The target was a DUF2442 domain-containing protein from Eubacterium.

Target sequence: MAKIRDVEAKYGYRLLIELDSGNVIYLNLADKVETVRFYDLKDVKLFDEVETDGYSIYWDYKRIVISLSEIFEITSIRHKEEMENKQNAI

Starting nanobody, numbered sequentially along the chain: QVQLQESGGGLVQAGGSLRLSCAASGSVSSNDFMGWYRQAPGKQREFVAISRLGDTEYAGSVKGRFTISRDNAKNTVYLQMNSLEPEDTAVYYCNVANIRFDYWGQGTQVTVSA

Backbone model:
Amino acid sequence: MAKIRDVEAKYGYRLLIELDSGNVIYLNLADKVETVRFYDLKDVKLFDEVETDGYSIYWDYKRIVISLSEIFEITSIRHKEEMENKQNAI
Amino acid sequence: QVQLQESGGGLVQAGGSLRLSCAASGSVSSNDFMGWYRQAPGKQREFVAISRLGDTEYAGSVKGRFTISRDNAKNTVYLQMNSLEPEDTAVYYCNVANIRFDYWGQGTQVTVSA
């Protein structure tokens, strides 16, 4: 099962999420910060304080949380399928 | 340390084409994200296209018209812009990023006249 090693906030509501495999996921939240769930992340000071517990990324003491499963759904079904196929090919 | 130099911008009539280039100096891995953003006057910088390890992603407004490509041996990313519209007028910025860094070029102006 994939695990998050690190997460870094980048300009323009972007996140780079490094997995323990060494793969890096690019997550663009620019549209999401306009929604009710993520609206508080428009504050760049808060957005920049993203943290991870290895299975999710979160802000503000886990008041705002995105799971790794949800990260895969947001970014691409293709990437998720490719990772699962490579993992199952052995 | 990575420095980025964009080129290929200019003035073009609507329906025309331009090809932007961005050469990176320093160490850039095929695993690093290379991409293009743009900023029109009075607007926020917005995503255009990004490439990593042969994977590509485009903003919806440019999909089908713009093509990002990459020459890893030259540490260069390209943006082929076809069917240009006046709304594509902006300064186009090259970006190279990974978990540890986020470098930007100085930008190149693209102006599309009606």

All the structures and binding effects you will hear about came from computer prediction, and none from an experiment.

We begin in the binder's CDR3, where aspartate 102 to arginine was a predicted setback for binding. Asp102 had lain against the target's Lys10 and formed a salt bridge with its Arg14. With arginine there, the model could not place the binder reliably, presumably because a positive charge now faced a positive patch. The starting nanobody remained our baseline, the best design so far.

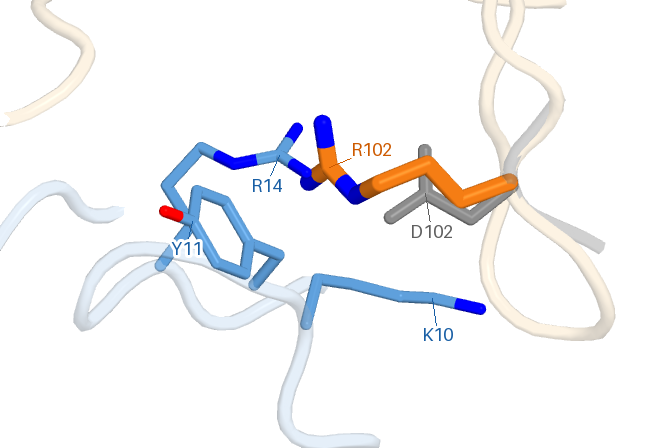
Aspartate 102 to arginine, laid onto the earlier pose, with the old side chain gray, the new one orange, and the target's Lys10, Tyr11 and Arg14 blue. The close-ups each come from a single predicted structure, whose polar contacts are dashed; the text follows the consensus of the predictions, so the two can differ.

In the aspartate 55 to glutamate variant, predicted recognition of the target was essentially intact. Neither side chain made a lasting contact from this CDR2 position, so a slightly longer acid apparently had little to change. The baseline stood.

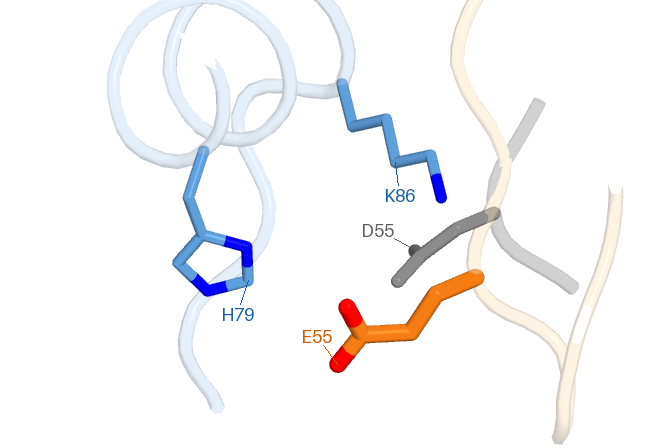
Aspartate 55 to glutamate, with the target's His79 and Lys86.

With aspartate 102 to methionine, the binder was expected to underperform the baseline. No dependable binding arrangement emerged. Methionine is uncharged, so repulsion could not be the whole story at this position: the starting design probably relied on its salt bridge to the target's Arg14. We stayed with aspartate.

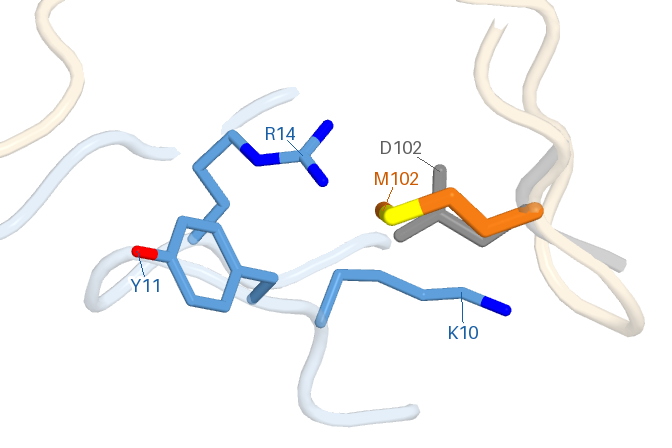
Aspartate 102 to methionine, laid onto the earlier pose, with the target's Lys10, Tyr11 and Arg14.

The alanine 97 to phenylalanine variant, in CDR3, was predicted to bind far better. Alanine had only grazed the target's Leu16, whereas the ring rested on both Leu16 and Lys10, plausibly filling an empty, greasy space. The binder also shifted. Its Tyr37 met the target's Tyr11, and its Glu57 gained hydrogen bonds to the target's Tyr26 and Asn28. In exchange, the binder's Phe33, Ile50 and Asp102 eased away from the target's Val24, Tyr26 and Lys10, respectively. This became the baseline.

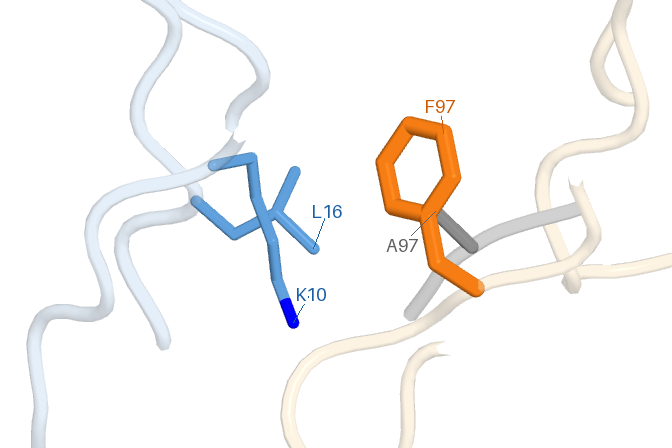
Alanine 97 to phenylalanine, with the target's Lys10 and Leu16.

The next design combined phenylalanine 33 to tyrosine, threonine 56 to arginine, phenylalanine 97 to methionine and isoleucine 99 to tyrosine. By prediction, it should have bound much less avidly than the baseline. The binder's Phe33, Phe97 and Ile99 had all converged on the target's Leu16, while Thr56 only brushed the target's Glu82. Now the model found no convincing fit. Disturbing that hydrophobic cluster was a plausible cause, but no single mutation could be blamed, and none was kept.

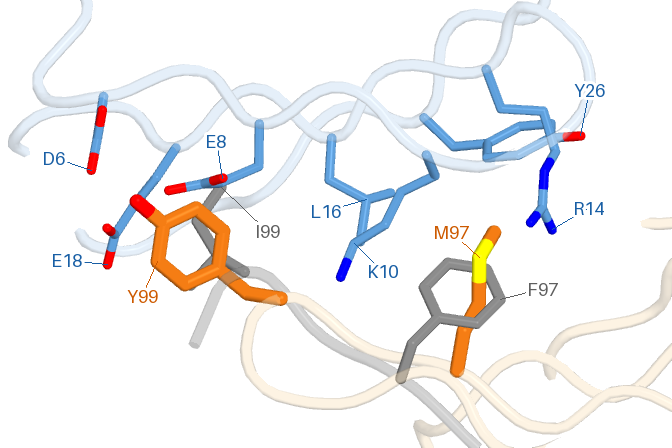
Isoleucine 99 to tyrosine and phenylalanine 97 to methionine, with target residues including Lys10, Leu16, Glu18 and Tyr26.

Introduced together, phenylalanine 33 to isoleucine, glutamate 57 to leucine, isoleucine 99 to leucine and aspartate 102 to glutamate were a major setback for modelled binding. The complex became uncertain. Leucine could not reproduce Glu57's hydrogen bonds to the target's Tyr26 and Asn28, or its salt bridge with Arg78, and the side chains around the target's Leu16 changed shape too. We could not separate these effects, and the baseline held.

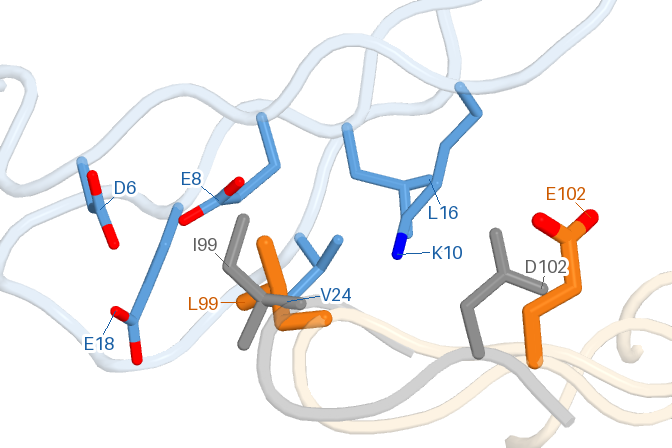
Isoleucine 99 to leucine and aspartate 102 to glutamate, with target residues including Glu8, Lys10, Leu16 and Glu18.

In the phenylalanine 101 to alanine variant, computed recognition of the target was better. This CDR3 ring had hardly reached the target's Lys10, but with alanine the binder's backbone hydrogen-bonded to that lysine. The binder's Glu57 gained a salt bridge with the target's Arg14, and its Arg100 no longer sat near the like-charged Arg5 of the target. Removing bulk may have let the loop settle. We carried this forward as the baseline.

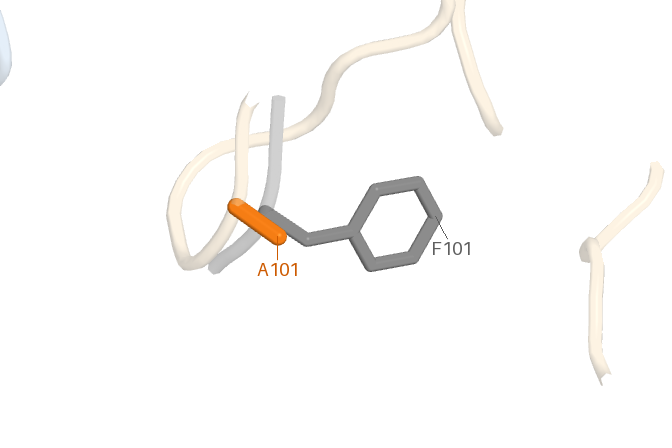
Phenylalanine 101 to alanine, with no target residue near enough to be drawn.

With arginine 52 to leucine in CDR2, the binder was predicted to fall short of the baseline. Arginine had hydrogen-bonded to the backbone of the target's Val24; leucine leaned on the target's Tyr26 instead. The binder's Phe33 and Ile50 regained their packing, and its Asp55 bonded to the target's His79, but Glu57 lost its salt bridge to the target's Arg14. The gains apparently did not cover the losses, so Arg52 stayed.

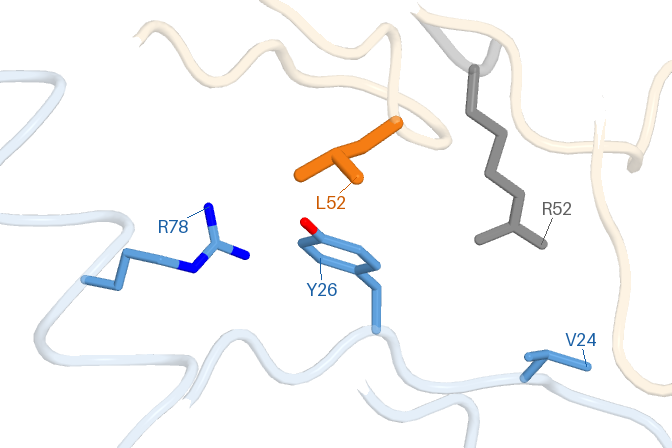
Arginine 52 to leucine, with the target's Val24, Tyr26 and Arg78.

The isoleucine 99 to alanine variant bound far worse, according to the model. From CDR3, Ile99 had covered the target's Leu16 and the neighbouring Glu8 and Glu18. A methyl group could hardly span that surface, which may explain why no credible complex appeared. The baseline was unchanged.

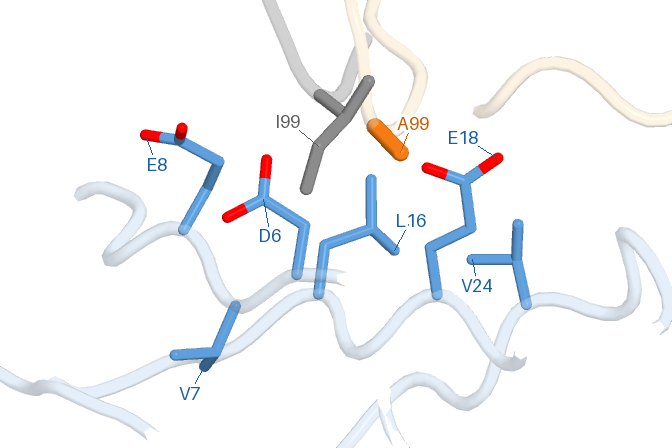
Isoleucine 99 to alanine, with target residues including Glu8, Leu16 and Glu18.

The binder with arginine 52 to tyrosine was expected to bind less avidly than the baseline. The ring just skimmed the target's Val24, and the hydrogen bond to that backbone was gone. Some packing returned nearby, and the binder's Tyr37 bonded to the target's Arg14, but its Glu57 let go of both Arg14 and Tyr26. As with leucine, replacing Arg52 alone seemed to unsettle Glu57, and we kept the arginine.

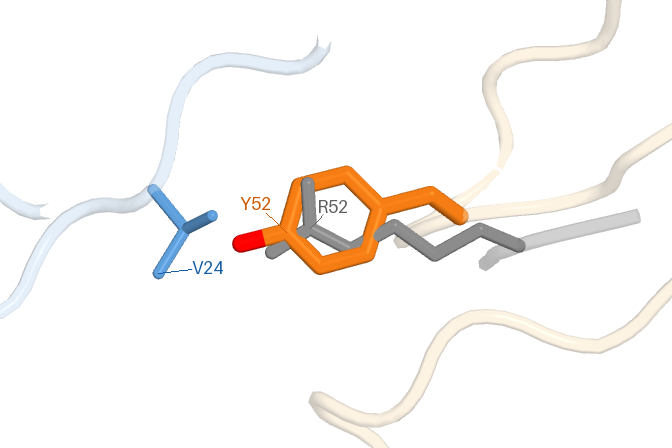
Arginine 52 to tyrosine, with the target's Val24.

Introduced into this binder, phenylalanine 97 to aspartate was a severe predicted setback. The ring's packing against the target's Lys10 and Leu16 gave way to a complex the model could not resolve. You might expect an acid to suit a lysine, but this spot apparently wanted a nonpolar surface against the leucine and the lysine's carbon chain. Phe97 stayed.

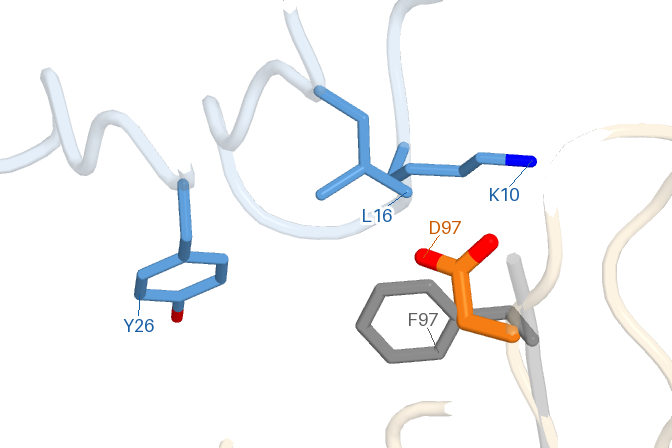
Phenylalanine 97 to aspartate, laid onto the earlier pose, with the target's Lys10, Leu16 and Tyr26.

In the phenylalanine 33 to leucine variant, in CDR1, modelled recognition was poorer. Leucine still touched the target's Leu16 and Tyr26. However, the binder's Phe97 moved off Leu16 toward the target's Tyr11, and its Ala101 lost the backbone bond to the target's Lys10. New polar contacts from the binder's Tyr37 and Asp102 did not seem to compensate. Perhaps the larger ring had helped hold Phe97 in place; we retained it.

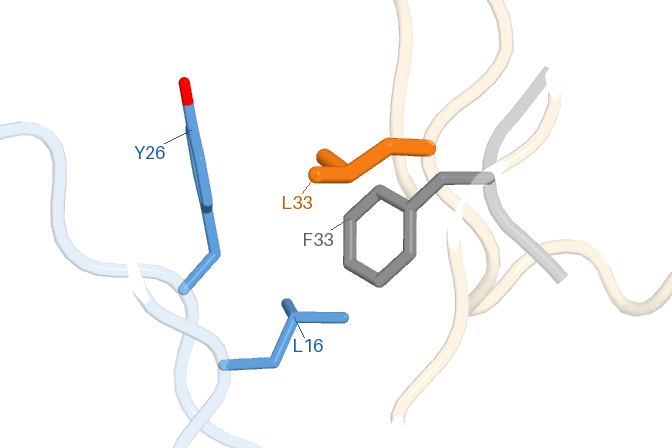
Phenylalanine 33 to leucine, with the target's Leu16 and Tyr26.

With asparagine 98 to phenylalanine, the binder was predicted to trail the baseline by a wide margin. This CDR3 position kept its backbone hydrogen bond to the target's Lys10, but its neighbours rearranged. The binder's Arg100 gave up a salt bridge with the target's Glu18 for bonds to Val7 and Glu8, Ile99 reached the target's Asp6, and Ala101 released the target's Lys10. Those trades did not readily explain so large a drop. The baseline stood.

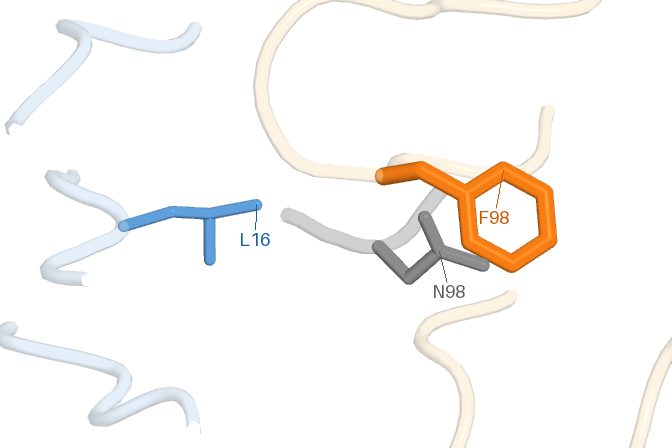
Asparagine 98 to phenylalanine, with the old binder laid onto the new pose and the target's Leu16 drawn.

The glutamate 57 to lysine variant, in CDR2, was computed to bind far worse. Glutamate had paired with the target's Arg14 and hydrogen-bonded to its Tyr26 and Asn28. Lysine left the binder without a trustworthy placement, likely because it could not accept those bonds and put a positive charge beside the arginine. We kept Glu57.

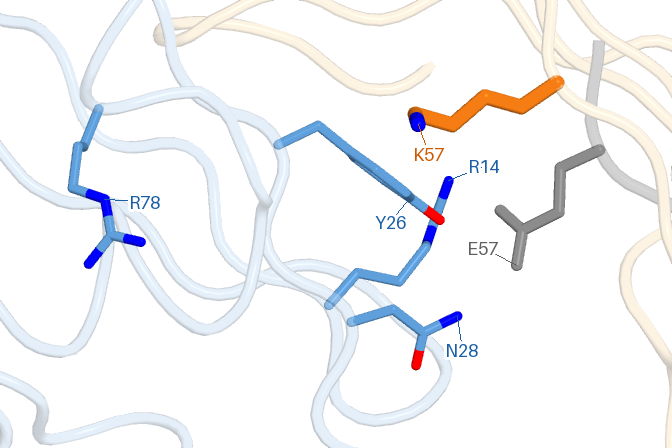
Glutamate 57 to lysine, with the target's Arg14, Tyr26, Asn28 and Arg78.

The binder with isoleucine 99 to threonine should, by prediction, have bound much less avidly than the baseline. Threonine branches like isoleucine but is shorter and polar, and the model again found no secure fit. Taken with alanine, this suggested that covering the target's Leu16, between Glu8 and Glu18, took a sizeable hydrophobic side chain. Ile99 remained.

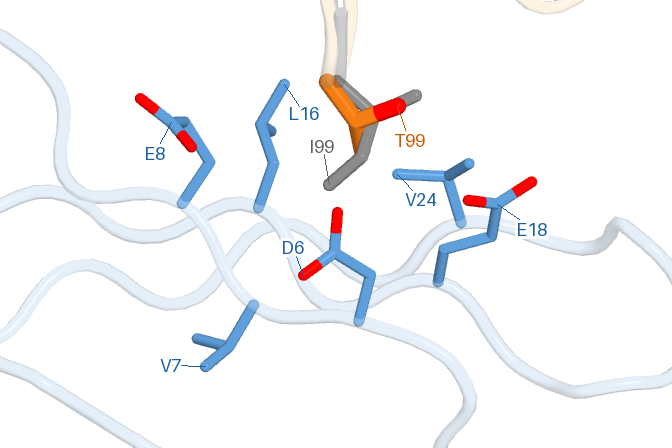
Isoleucine 99 to threonine, with target residues including Glu8, Leu16 and Glu18.

Phenylalanine 97 to tyrosine was a setback for predicted binding. Both rings lay against the target's Lys10 and Leu16, so the contacts did not reveal why. The added hydroxyl may have been awkward in a nonpolar spot, which would fit the result with aspartate. The baseline did not change.

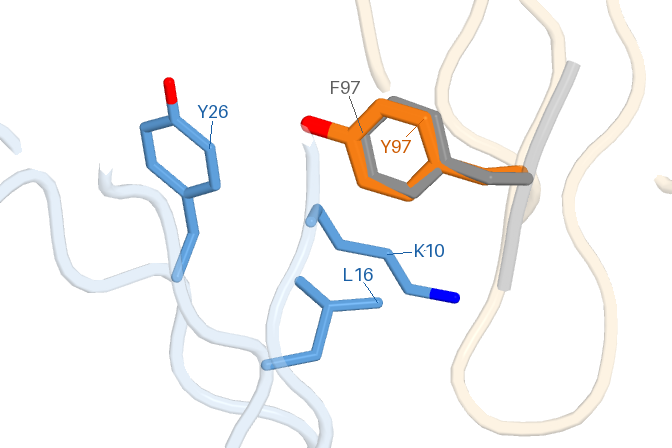
Phenylalanine 97 to tyrosine, with the target's Lys10, Leu16 and Tyr26.

In the variant combining isoleucine 50 to valine, arginine 52 to leucine, threonine 56 to aspartate and asparagine 98 to arginine, predicted recognition was better. The binder's Val50 and Leu52 both settled against the target's Tyr26, Asp56 made no persistent contact, and Arg98 preserved the backbone bond to the target's Lys10. The binder's Phe33 regained the target's Val24 and its Tyr37 bonded to the backbone of the target's Tyr11, while Ile99 lost the target's Glu8 and Arg100 its bridge to Glu18.

Remember that Leu52 alone had lowered predicted binding. Here the salt bridge from the binder's Glu57 to the target's Arg14 survived, so context may have mattered, though no one mutation could take the credit. All four entered the new baseline.

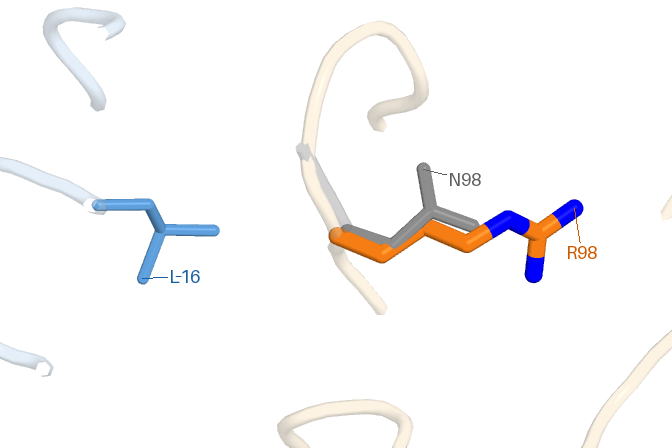
Asparagine 98 to arginine, with the target's Leu16.

With arginine 98 to histidine, the binder was expected to underperform that baseline. The backbone bond to the target's Lys10 persisted, but the binder's Arg100 lost its hydrogen bond to the backbone of the target's Val7. As with phenylalanine, a ring at position 98 may have acted indirectly, by altering the loop. Arg98 stayed.

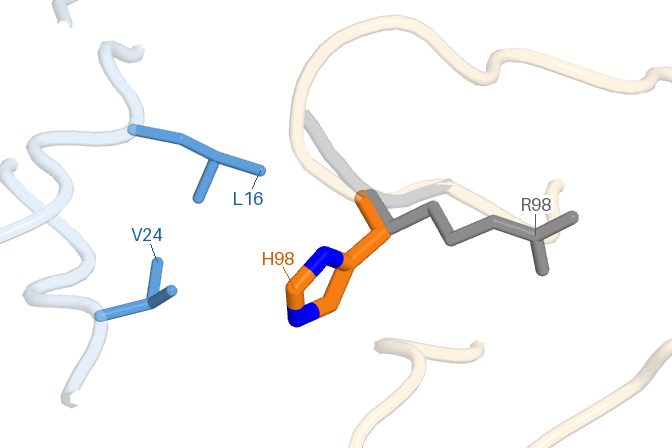
Arginine 98 to histidine, with the target's Leu16 and Val24.

The aspartate 102 to tyrosine variant was predicted to bind far worse. Aspartate by now made only glancing contact with the target's Lys10, whereas tyrosine pressed against it and bonded to the backbone of the target's Tyr11. But the binder's Tyr37 lost its own bond to that backbone, and its Arg45 stopped packing against Tyr11. The newcomer seemed to displace useful framework contacts, while also removing an acid near a lysine. We kept aspartate.

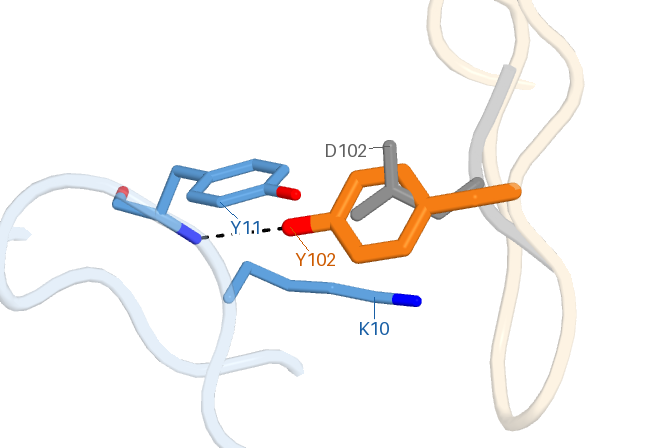
Aspartate 102 to tyrosine, with the target's Lys10 and Tyr11.

So the best design carried isoleucine 50 to valine, arginine 52 to leucine, threonine 56 to aspartate, alanine 97 to phenylalanine, asparagine 98 to arginine and phenylalanine 101 to alanine. It was predicted to bind far better than the starting nanobody, through a confidently modelled interface.

Final sequence: QVQLQESGGGLVQAGGSLRLSCAASGSVSSNDFMGWYRQAPGKQREFVAVSLLGDDEYAGSVKGRFTISRDNAKNTVYLQMNSLEPEDTAVYYCNVFRIRADYWGQGTQVTVSA

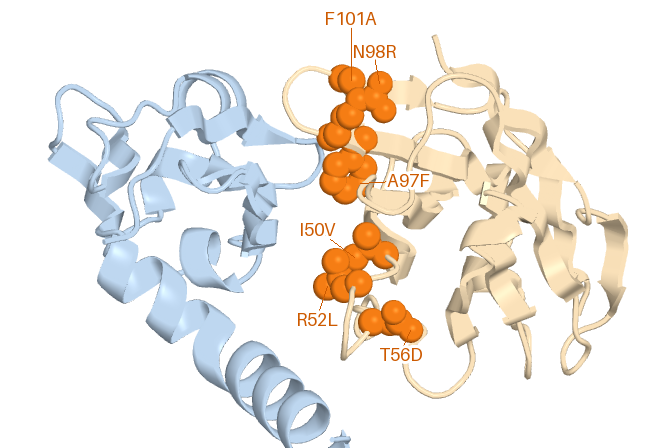
The whole final complex, with the target pale blue, the binder pale orange, and side chains that differ from the start as orange spheres.

What, then, did this target want? The predictions favored hydrophobic cover over its strand residues Leu16 and Tyr26. The binder supplied that with phenylalanines at 33 and 97 and isoleucine at 99, joined at Tyr26 by Val50 and Leu52, which helped only as part of a combination. They also favored an acid at binder position 57, facing the target's Arg14, Tyr26 and Asn28, and aspartate at 102, near the target's Lys10.

In the favored CDR3, Arg98 and a small residue at 101 held the target's Lys10 through their backbones, while Arg100 paired with the target's Asp6 and Glu8. The framework's Tyr37, Arg45 and Trp104 gathered around the target's Tyr11, and Phe47 lay against its Arg14.

The predictions argued against positive charge at binder positions 57 and 102, smaller side chains at 33 and 99, polar groups at 97, and rings at 98, 101 and 102. Above all, they disfavored gaining a new contact at the cost of those already holding the interface together.